# Tuning a minibinder against a DUF4864 protein

The target is a DUF4864 domain-containing protein from Haloferacales.

Target sequence: MNEQYRRHGLPRPTPERSPAEVVELQLESLERNDNPYLGSGIETTYAFASAKRRRASGSLERFTRAARSDVYRPLLDYDRAATTPVEVSGDTARQEVVVVTPDGEEVRYEFRLSRQRGGEHDGCWLTDDIVPME

Starting binder sequence: RRLRRLTIREAPPATPSVLRRPDDDDALAVRLDGFVVDFPGRIDPDELADLLEFARRVYERIERRAR

A model of the two together, with the target as the first chain:
């Protein structure tokens, strides 16, 4: 458990958060990835990652490296973002996001989320995948 | 604080207009031809035109793929 995360009051999953709010919190955190501390935006994204996504990533270290890769770097410290309305189907949700990097590159992603059934995050919407789109 | 995020939703074609959201004094919607841009917070007036142009480009990109 990341003690630094708790000390700075980063957002945490709760059942009251809608899937759109979960995406918005991640985008807000990633907009200033190093506020309040280095990599806190990525840590927030990891806090909202489903168990499925955490297993696919392996470790927080590997998750962090992936977040800084060429594919996902446009989400870090982006200049602006646009979203479409979230589309919910049962316990799954999808939301399109386009970010613009400070150098003007427009990059599209689809956030894919699921509502957790059982376990530590019962009733919470968590992110299963962030898929690059064309 | 500077607004950097917006939402775009499809809408019937209409004359451009500004819509106030009755349940949130800081929220603003701008209706354009074929879509609505929702601004969940305050807009810097100096940035509005750029944000609307950004929203138009995003709408066209998403509309194109939806076909």
């Amino acid at each position: 458990m990341n003690e630094q995360y708790r000390r700075h009051g980063l957002p945490r999953p709760t059942p009251e958060r809608s899937p759109a709010e979960v995406v918005e919190l991640q985008l807000e955190s990633l907009e200033r990835n190093d506020n309040p501390y280095l990599g806190s935006g990525i840590e927030t994204t990891y806090a909202f990652a489903s168990a499925k996504r955490r297993r696919a990533s392996g470790s927080l270290e590997r998750f962090t490296r992936a977040a800084r890769s060429d594919v996902y770097r446009p989400l870090l410290d982006y200049d602006r973002a646009a979203t479409t309305p979230v589309e919910v189907s049962g316990d799954t949700a999808r939301q399109e996001v386009v970010v613009v990097t400070p150098d003007g590159e427009e990059v599209r992603y689809e956030f894919r989320l699921s509502r957790q059934r059982g376990g530590e995050h019962d009733g919470c919407w968590l992110t299963d995948d962030i898929v690059p789109m064309e | 604080r500077r607004l950097r995020r917006l939402t775009i939703r499809e809408a019937p074609p209409a004359t451009p207009s500004v819509l106030r959201r009755p349940d949130d004094d800081d929220a603003l919607a701008v209706r354009l031809d074929g879509f609505v841009v929702d601004f969940p917070g305050r807009i810097d007036p100096d940035e509005l035109a750029d944000l609307l142009e950004f929203a138009r480009r995003v709408y066209e990109r998403i509309e194109r793929r939806a076909r």

Every structure and binding effect described here is computed rather than measured.

## Trial 1

The binder's Arg4Tyr variant is predicted to bind more strongly than the starting design, so it becomes the best design so far. In the binder's first strand, Arg4 makes a backbone hydrogen bond with target Ala81. Tyr4 keeps this and extends the pairing to target Asp79, which may seat the strand better. Elsewhere, binder Glu47 gains a salt bridge with target Arg80, and binder Arg61 replaces Arg65 against target Arg108.

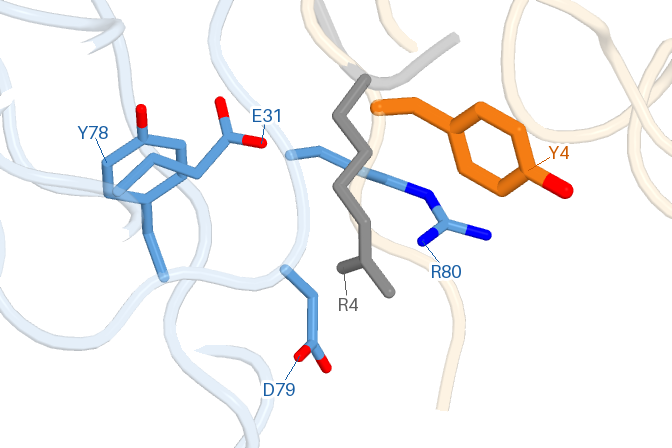
Arg4Tyr, with the old side chain gray, the new one orange, and target Glu31, Tyr78, Asp79 and Arg80 blue. Each close-up shows one of several predicted models, with close polar atoms joined by dashes; the text follows the consensus of the predictions, so the two can differ.

## Trial 2

The calculations indicate that Ile8Leu disfavors complex formation, so Ile8 stays. Both residues pair their backbone with target Thr83, and the contact that disappears is a distant one, between binder Leu3 and target Tyr78. Isoleucine generally suits strands better, but the local contacts don't explain the loss.

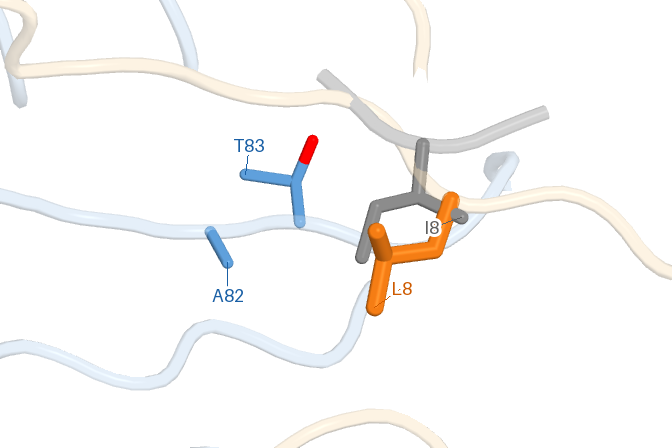
Ile8Leu beside target Ala82 and Thr83.

## Trial 3

With Ile8Leu, Pro13Gly and Asp24Arg, predicted binding goes down sharply, and the binder can't be reliably placed. Neither Pro13 nor Asp24, both in binder loops, has a steady target contact beforehand. Since Ile8Leu alone costs less, the loop swaps probably add damage, perhaps by unsettling the fold.

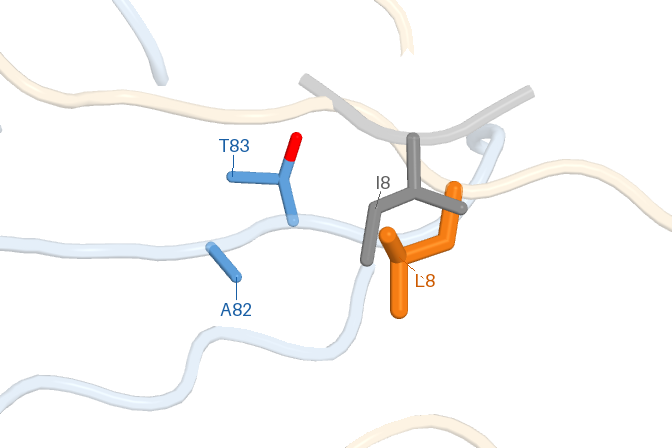
The Ile8Leu swap from this set, with target Ala82 and Thr83.

## Trial 4

For Phe54Tyr, Arg57Lys and Arg61Tyr together, we'd expect much weaker binding than for the best design so far. Beforehand, Phe54 on the binder's helix lies against target Arg80, Ala81, Ala82, Val98 and Val100. Binder Arg57 forms a salt bridge with target Glu106, and Arg61 with target Glu96 and Glu134. No dependable complex emerges afterward. A hydroxyl in a greasy patch or disrupted charge pairing could each be responsible.

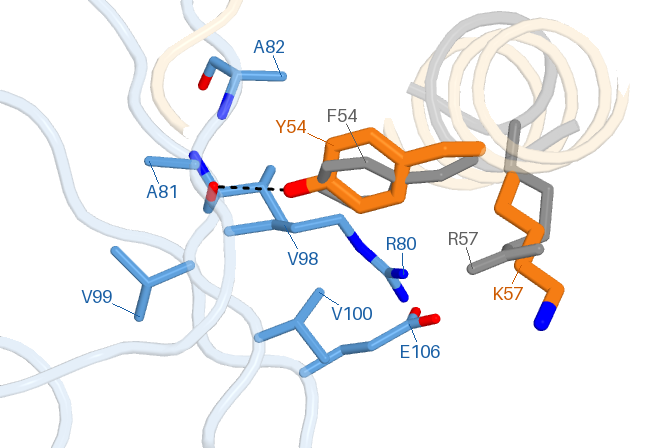
Phe54Tyr and Arg57Lys near target Arg80, Ala82, Val98, Val100 and Glu106.

## Trial 5

Basically, combining Ile8Leu, Glu47Tyr and Arg57His pushes modelled binding far downward, leaving the binder's position uncertain. Binder Glu47 and Arg57 normally pair with target Arg80 and Glu106, respectively. Tyrosine and a mostly neutral histidine are poor substitutes for those charges, which may compound the cost of Ile8Leu.

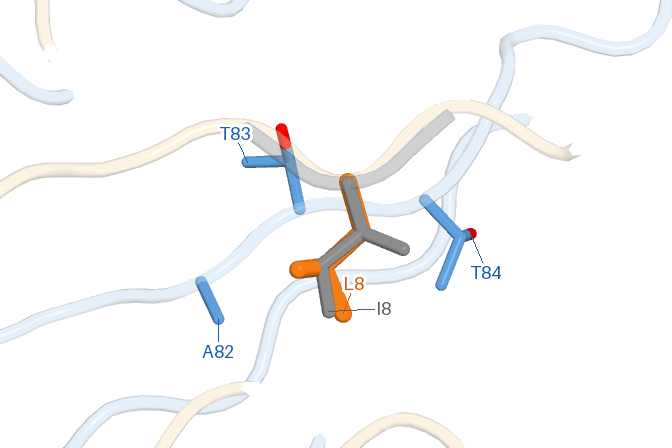
Ile8Leu alongside target Ala82, Thr83 and Thr84.

## Trial 6

The predicted outcome for Ile8Gln, against the best design so far, is a large loss. Binder Ile8 meets target Thr83 through its backbone, as glutamine could in principle, yet the variant finds no convincing placement. A nonpolar side chain may help hold this part of the binder in shape.

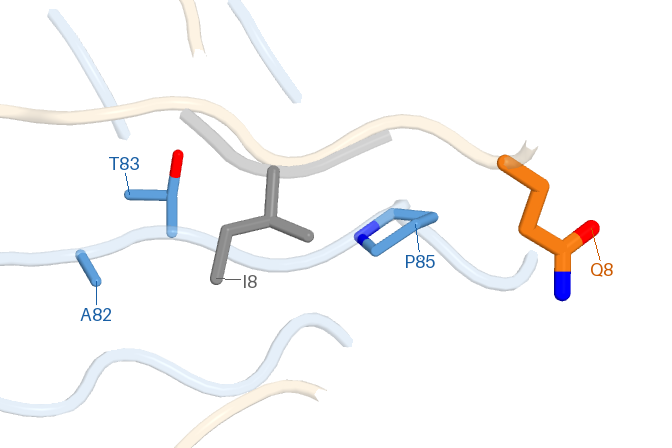
Ile8Gln laid onto the earlier design's pose, near target Ala82, Thr83 and Pro85.

## Trial 7

The variant with Leu3Ala and Ile8Leu is computed to bind more strongly than the best design so far, and both swaps carry forward. Binder Leu3 rests on target Glu31 and Tyr78. Ala3 keeps both, reaches target Asp79 and adds a backbone hydrogen bond to Glu31. Binder Arg2 gains a salt bridge to that same glutamate, while Leu8 still pairs with target Thr83, although binder Thr7 loses its bond there.

Because Ile8Leu alone is unfavorable, the credit appears to belong to Leu3Ala. The smaller side chain probably lets the loop settle closer.

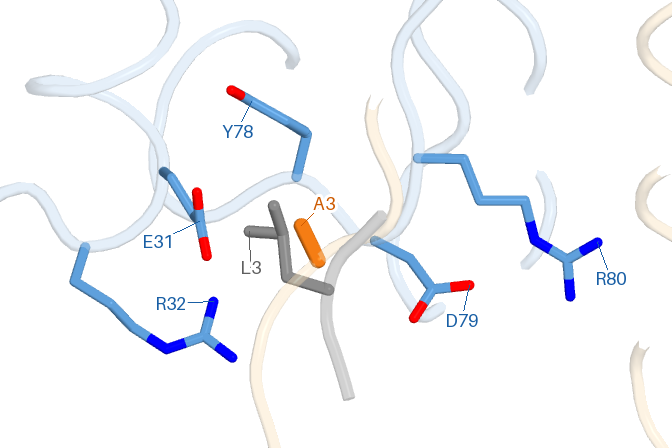
Leu3Ala among target Glu31, Arg32, Tyr78, Asp79 and Arg80.

## Trial 8

By calculation, Arg9Leu, Arg57Leu and Arg61Tyr together strongly disfavor complex formation. Binder Arg9 only grazes target Pro85, but Arg57 and Arg61 form salt bridges with target Glu106 and Glu96. The variant has no trustworthy bound structure, plausibly because those acidic residues lose their partners.

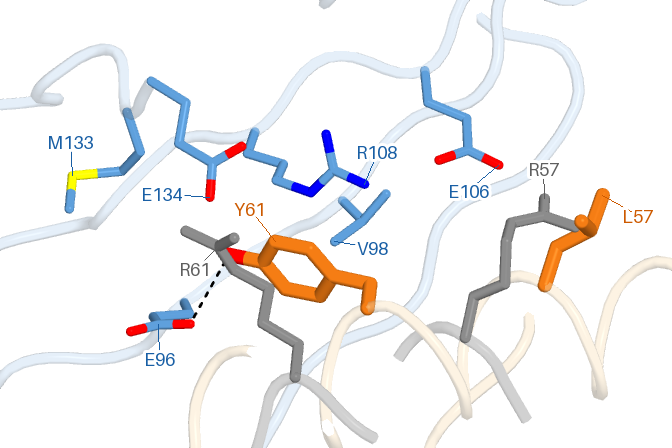
Arg61Tyr and Arg57Leu facing target Glu96, Glu106, Arg108 and Glu134.

## Trial 9

With Arg2Tyr, Ala3Val and Val58Lys, predicted binding drops steeply and no clear binding mode remains. The swaps remove the charge that pairs with target Glu31, enlarge the snug binder Ala3, and put a lysine where valine covers target Ala82 and Val98. Any of these could hurt.

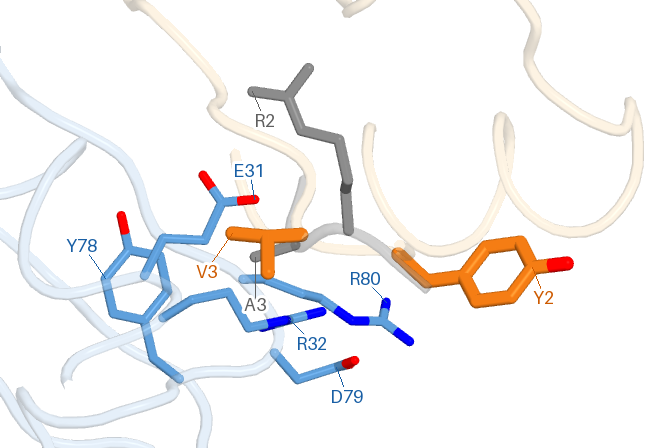
Ala3Val and Arg2Tyr laid onto the earlier design's pose, by target Glu31, Arg32, Tyr78 and Asp79.

## Trial 10

For Arg2Phe, we'd expect weaker binding than for the best design so far. Binder Arg2 has a salt bridge with target Glu31, whereas Phe2 merely brushes target Arg32 and Asp79. The ring apparently finds too little nonpolar surface to repay the lost charge pair.

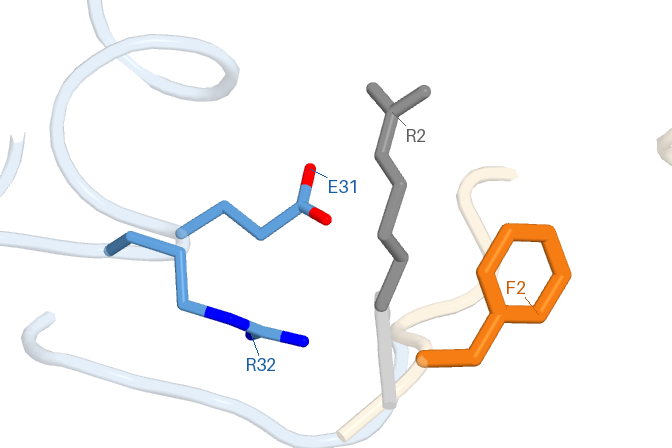
Arg2Phe next to target Glu31 and Arg32.

## Trial 11

Together, Arg5Asp, Phe54Met and Ile62Tyr push modelled binding a long way down, with no reliable complex to inspect. Binder Arg5 pairs with target Glu24 and Glu31, which would likely repel aspartate. Methionine also gives up Phe54's broad ring, and tyrosine adds bulk where Ile62 meets target Thr84, so the blame can't be assigned.

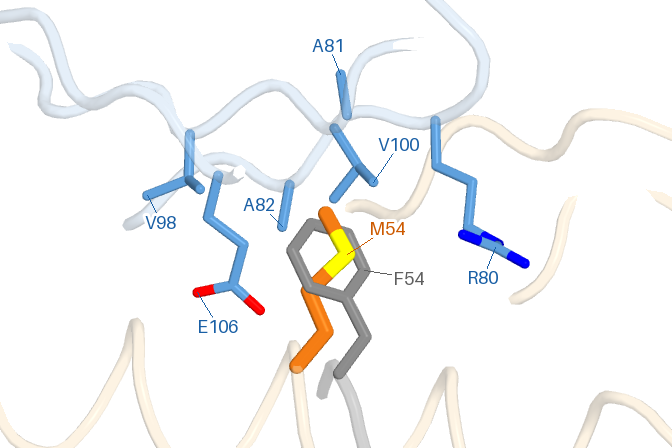
Phe54Met over target Arg80, Ala81, Ala82, Val98 and Val100.

## Trial 12

The computed outcome for Leu6Val, Leu19Glu and Glu53Ala is a gain over the best design so far, and all three are kept. Like Leu6, binder Val6 pairs with the backbone of target Ala81 and Thr83 and sits against target Ala82. Binder positions 19 and 53 make no lasting target contact before or after.

Binder Tyr4 now touches target Arg80, while Leu51 leaves it and Arg2 loses its salt bridge to target Glu31. Valine's preference for strands may help, but the contacts offer no clear explanation.

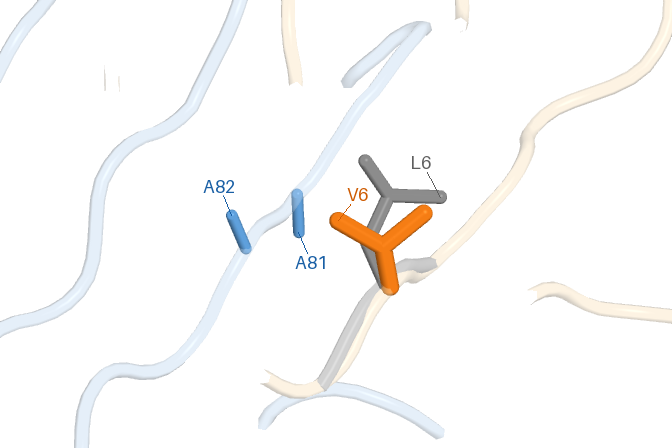
Leu6Val against target Ala81 and Ala82.

## Trial 13

The variant with Arg5Val, Ile62Asn and Arg65Met is predicted to bind less strongly than the best design so far. Binder Val5 touches target Tyr78 and Ala81 but lacks arginine's salt bridges to target Glu24 and Glu31. Binder Met65 gives up the bridge to target Glu96, while Asn62 still meets target Thr84. Lost charge pairing is a reasonable guess at the cause.

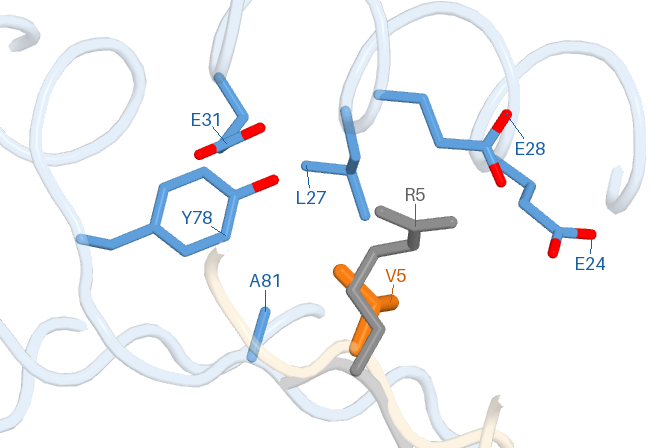
Arg5Val near target Glu24, Glu28, Glu31, Tyr78 and Ala81.

## Trial 14

The calculations indicate that Leu8Phe, Asp50Asn and Ile62Val heavily disfavor complex formation. Binder Phe8 keeps its backbone pairing and adds packing against target Thr83, Thr84 and Pro85. Binder Val62 retains the contact with Thr84, and Asn50 loses only a faint one with target Arg80. Farther off, binder Arg1 and Tyr4 lose their side-chain contacts with target Asp79 and Arg80. These changes don't readily account for so large a drop.

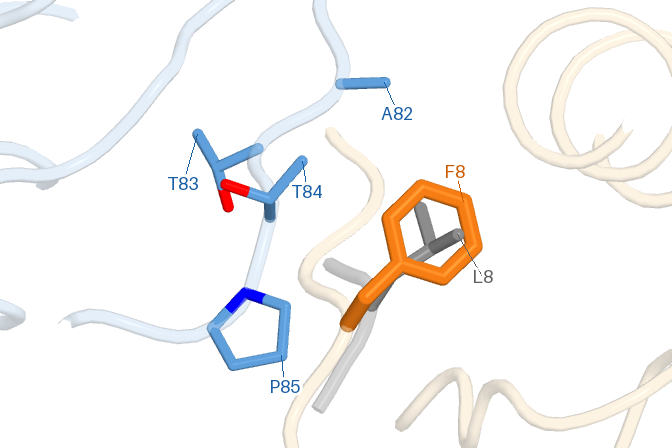
Leu8Phe beside target Ala82, Thr83, Thr84 and Pro85.

## Trial 15

With Ala14Gly, Asp44Glu and Arg56Leu, predicted binding goes up, giving a new best design so far. None of these binder positions steadily touches the target in either form. Still, binder Ala3 regains its hydrogen bond to target Glu31, Leu51 returns to target Arg80, and Phe54 reaches target Glu106, while Arg5 leaves target Leu27. The benefit is presumably indirect and can't be traced to one swap.

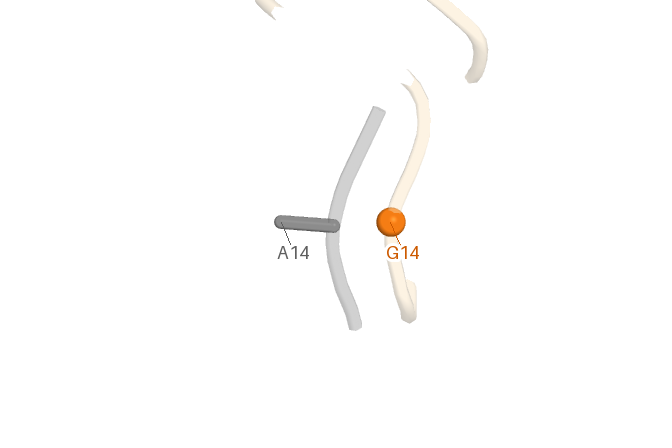
Ala14Gly, with no target residue close enough to draw.

## Trial 16

For Tyr4Gln, we'd expect binding to be weaker than for the best design so far. Binder Gln4 keeps the backbone hydrogen bonds to target Asp79 and Ala81, so that pairing alone doesn't explain tyrosine's advantage. Since tyrosine outperforms both arginine and glutamine, its ring may help steady the strand.

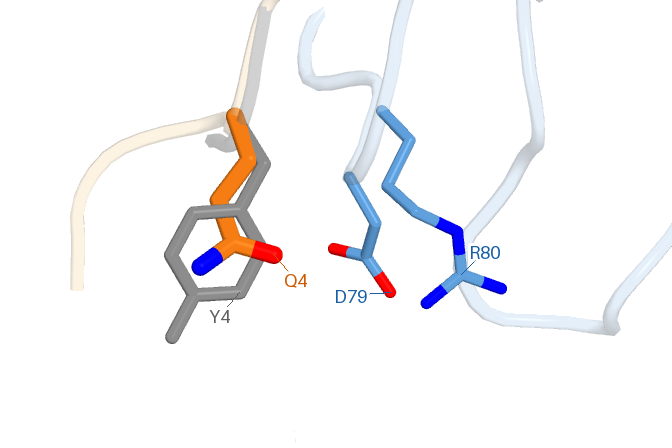
Tyr4Gln by target Asp79 and Arg80.

## Trial 17

Basically, Val6Trp with Phe54His sends computed binding far lower, and the binder has no credible docked position. Binder Val6 and Phe54 both rest on target Ala82. Tryptophan may crowd that shared space, and histidine may be too polar for target Val98 and Val100, but the effects aren't separated.

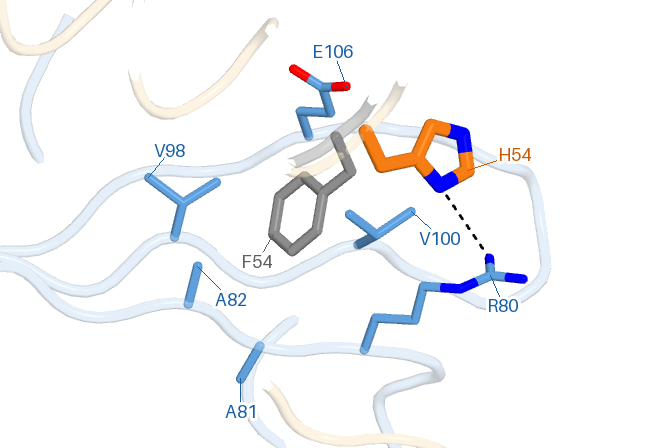
Phe54His facing target Ala82, Val98, Val100 and Glu106.

## The resulting design

The overall best is the trial 15 design, predicted to bind far better than the start, with a confidently modelled interface. It carries Leu3Ala, Arg4Tyr, Leu6Val, Ile8Leu, Ala14Gly, Leu19Glu, Asp44Glu, Glu53Ala and Arg56Leu.

Final binder sequence: RRAYRVTLREAPPGTPSVERRPDDDDALAVRLDGFVVDFPGRIEPDELADLLAFALRVYERIERRAR

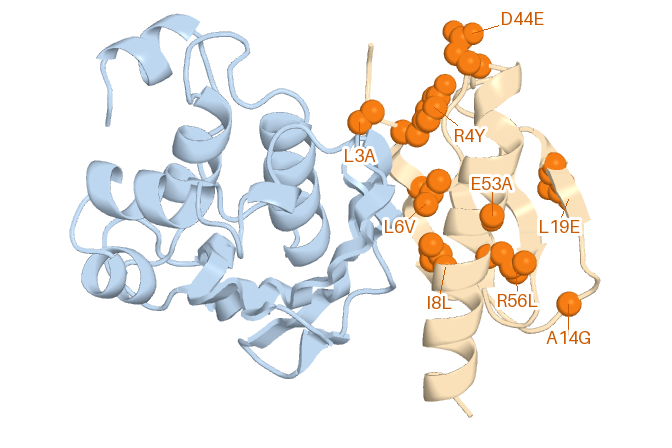
The final complex, with the target pale blue, the binder pale orange, and side chains that differ from the start as orange spheres.

## What this target wants

The predictions favor a binder strand whose positions 4, 6 and 8 pair with the backbone of target Asp79, Ala81 and Thr83. They prefer a small alanine at binder position 3, tyrosine at 4, and aliphatic residues at 6 and 8. Alongside, the binder's helix covers the nonpolar patch around target Ala82, Val98 and Val100 with Phe54 and Val58.

Around that core, they favor positive charge. Binder Arg1, Arg2 and Arg5 serve target Asp79, Glu31 and Glu24, while binder Arg57, Arg61 and Arg65 serve target Glu106 and Glu96.

Single swaps argue against phenylalanine at binder position 2 and glutamine at 4 or 8. With less certainty, because the swaps come in groups, the predictions also favor avoiding bulk at 6 and 8, polar or charged replacements at 54 and 58, and the loss of arginine at 5, 57 or 61.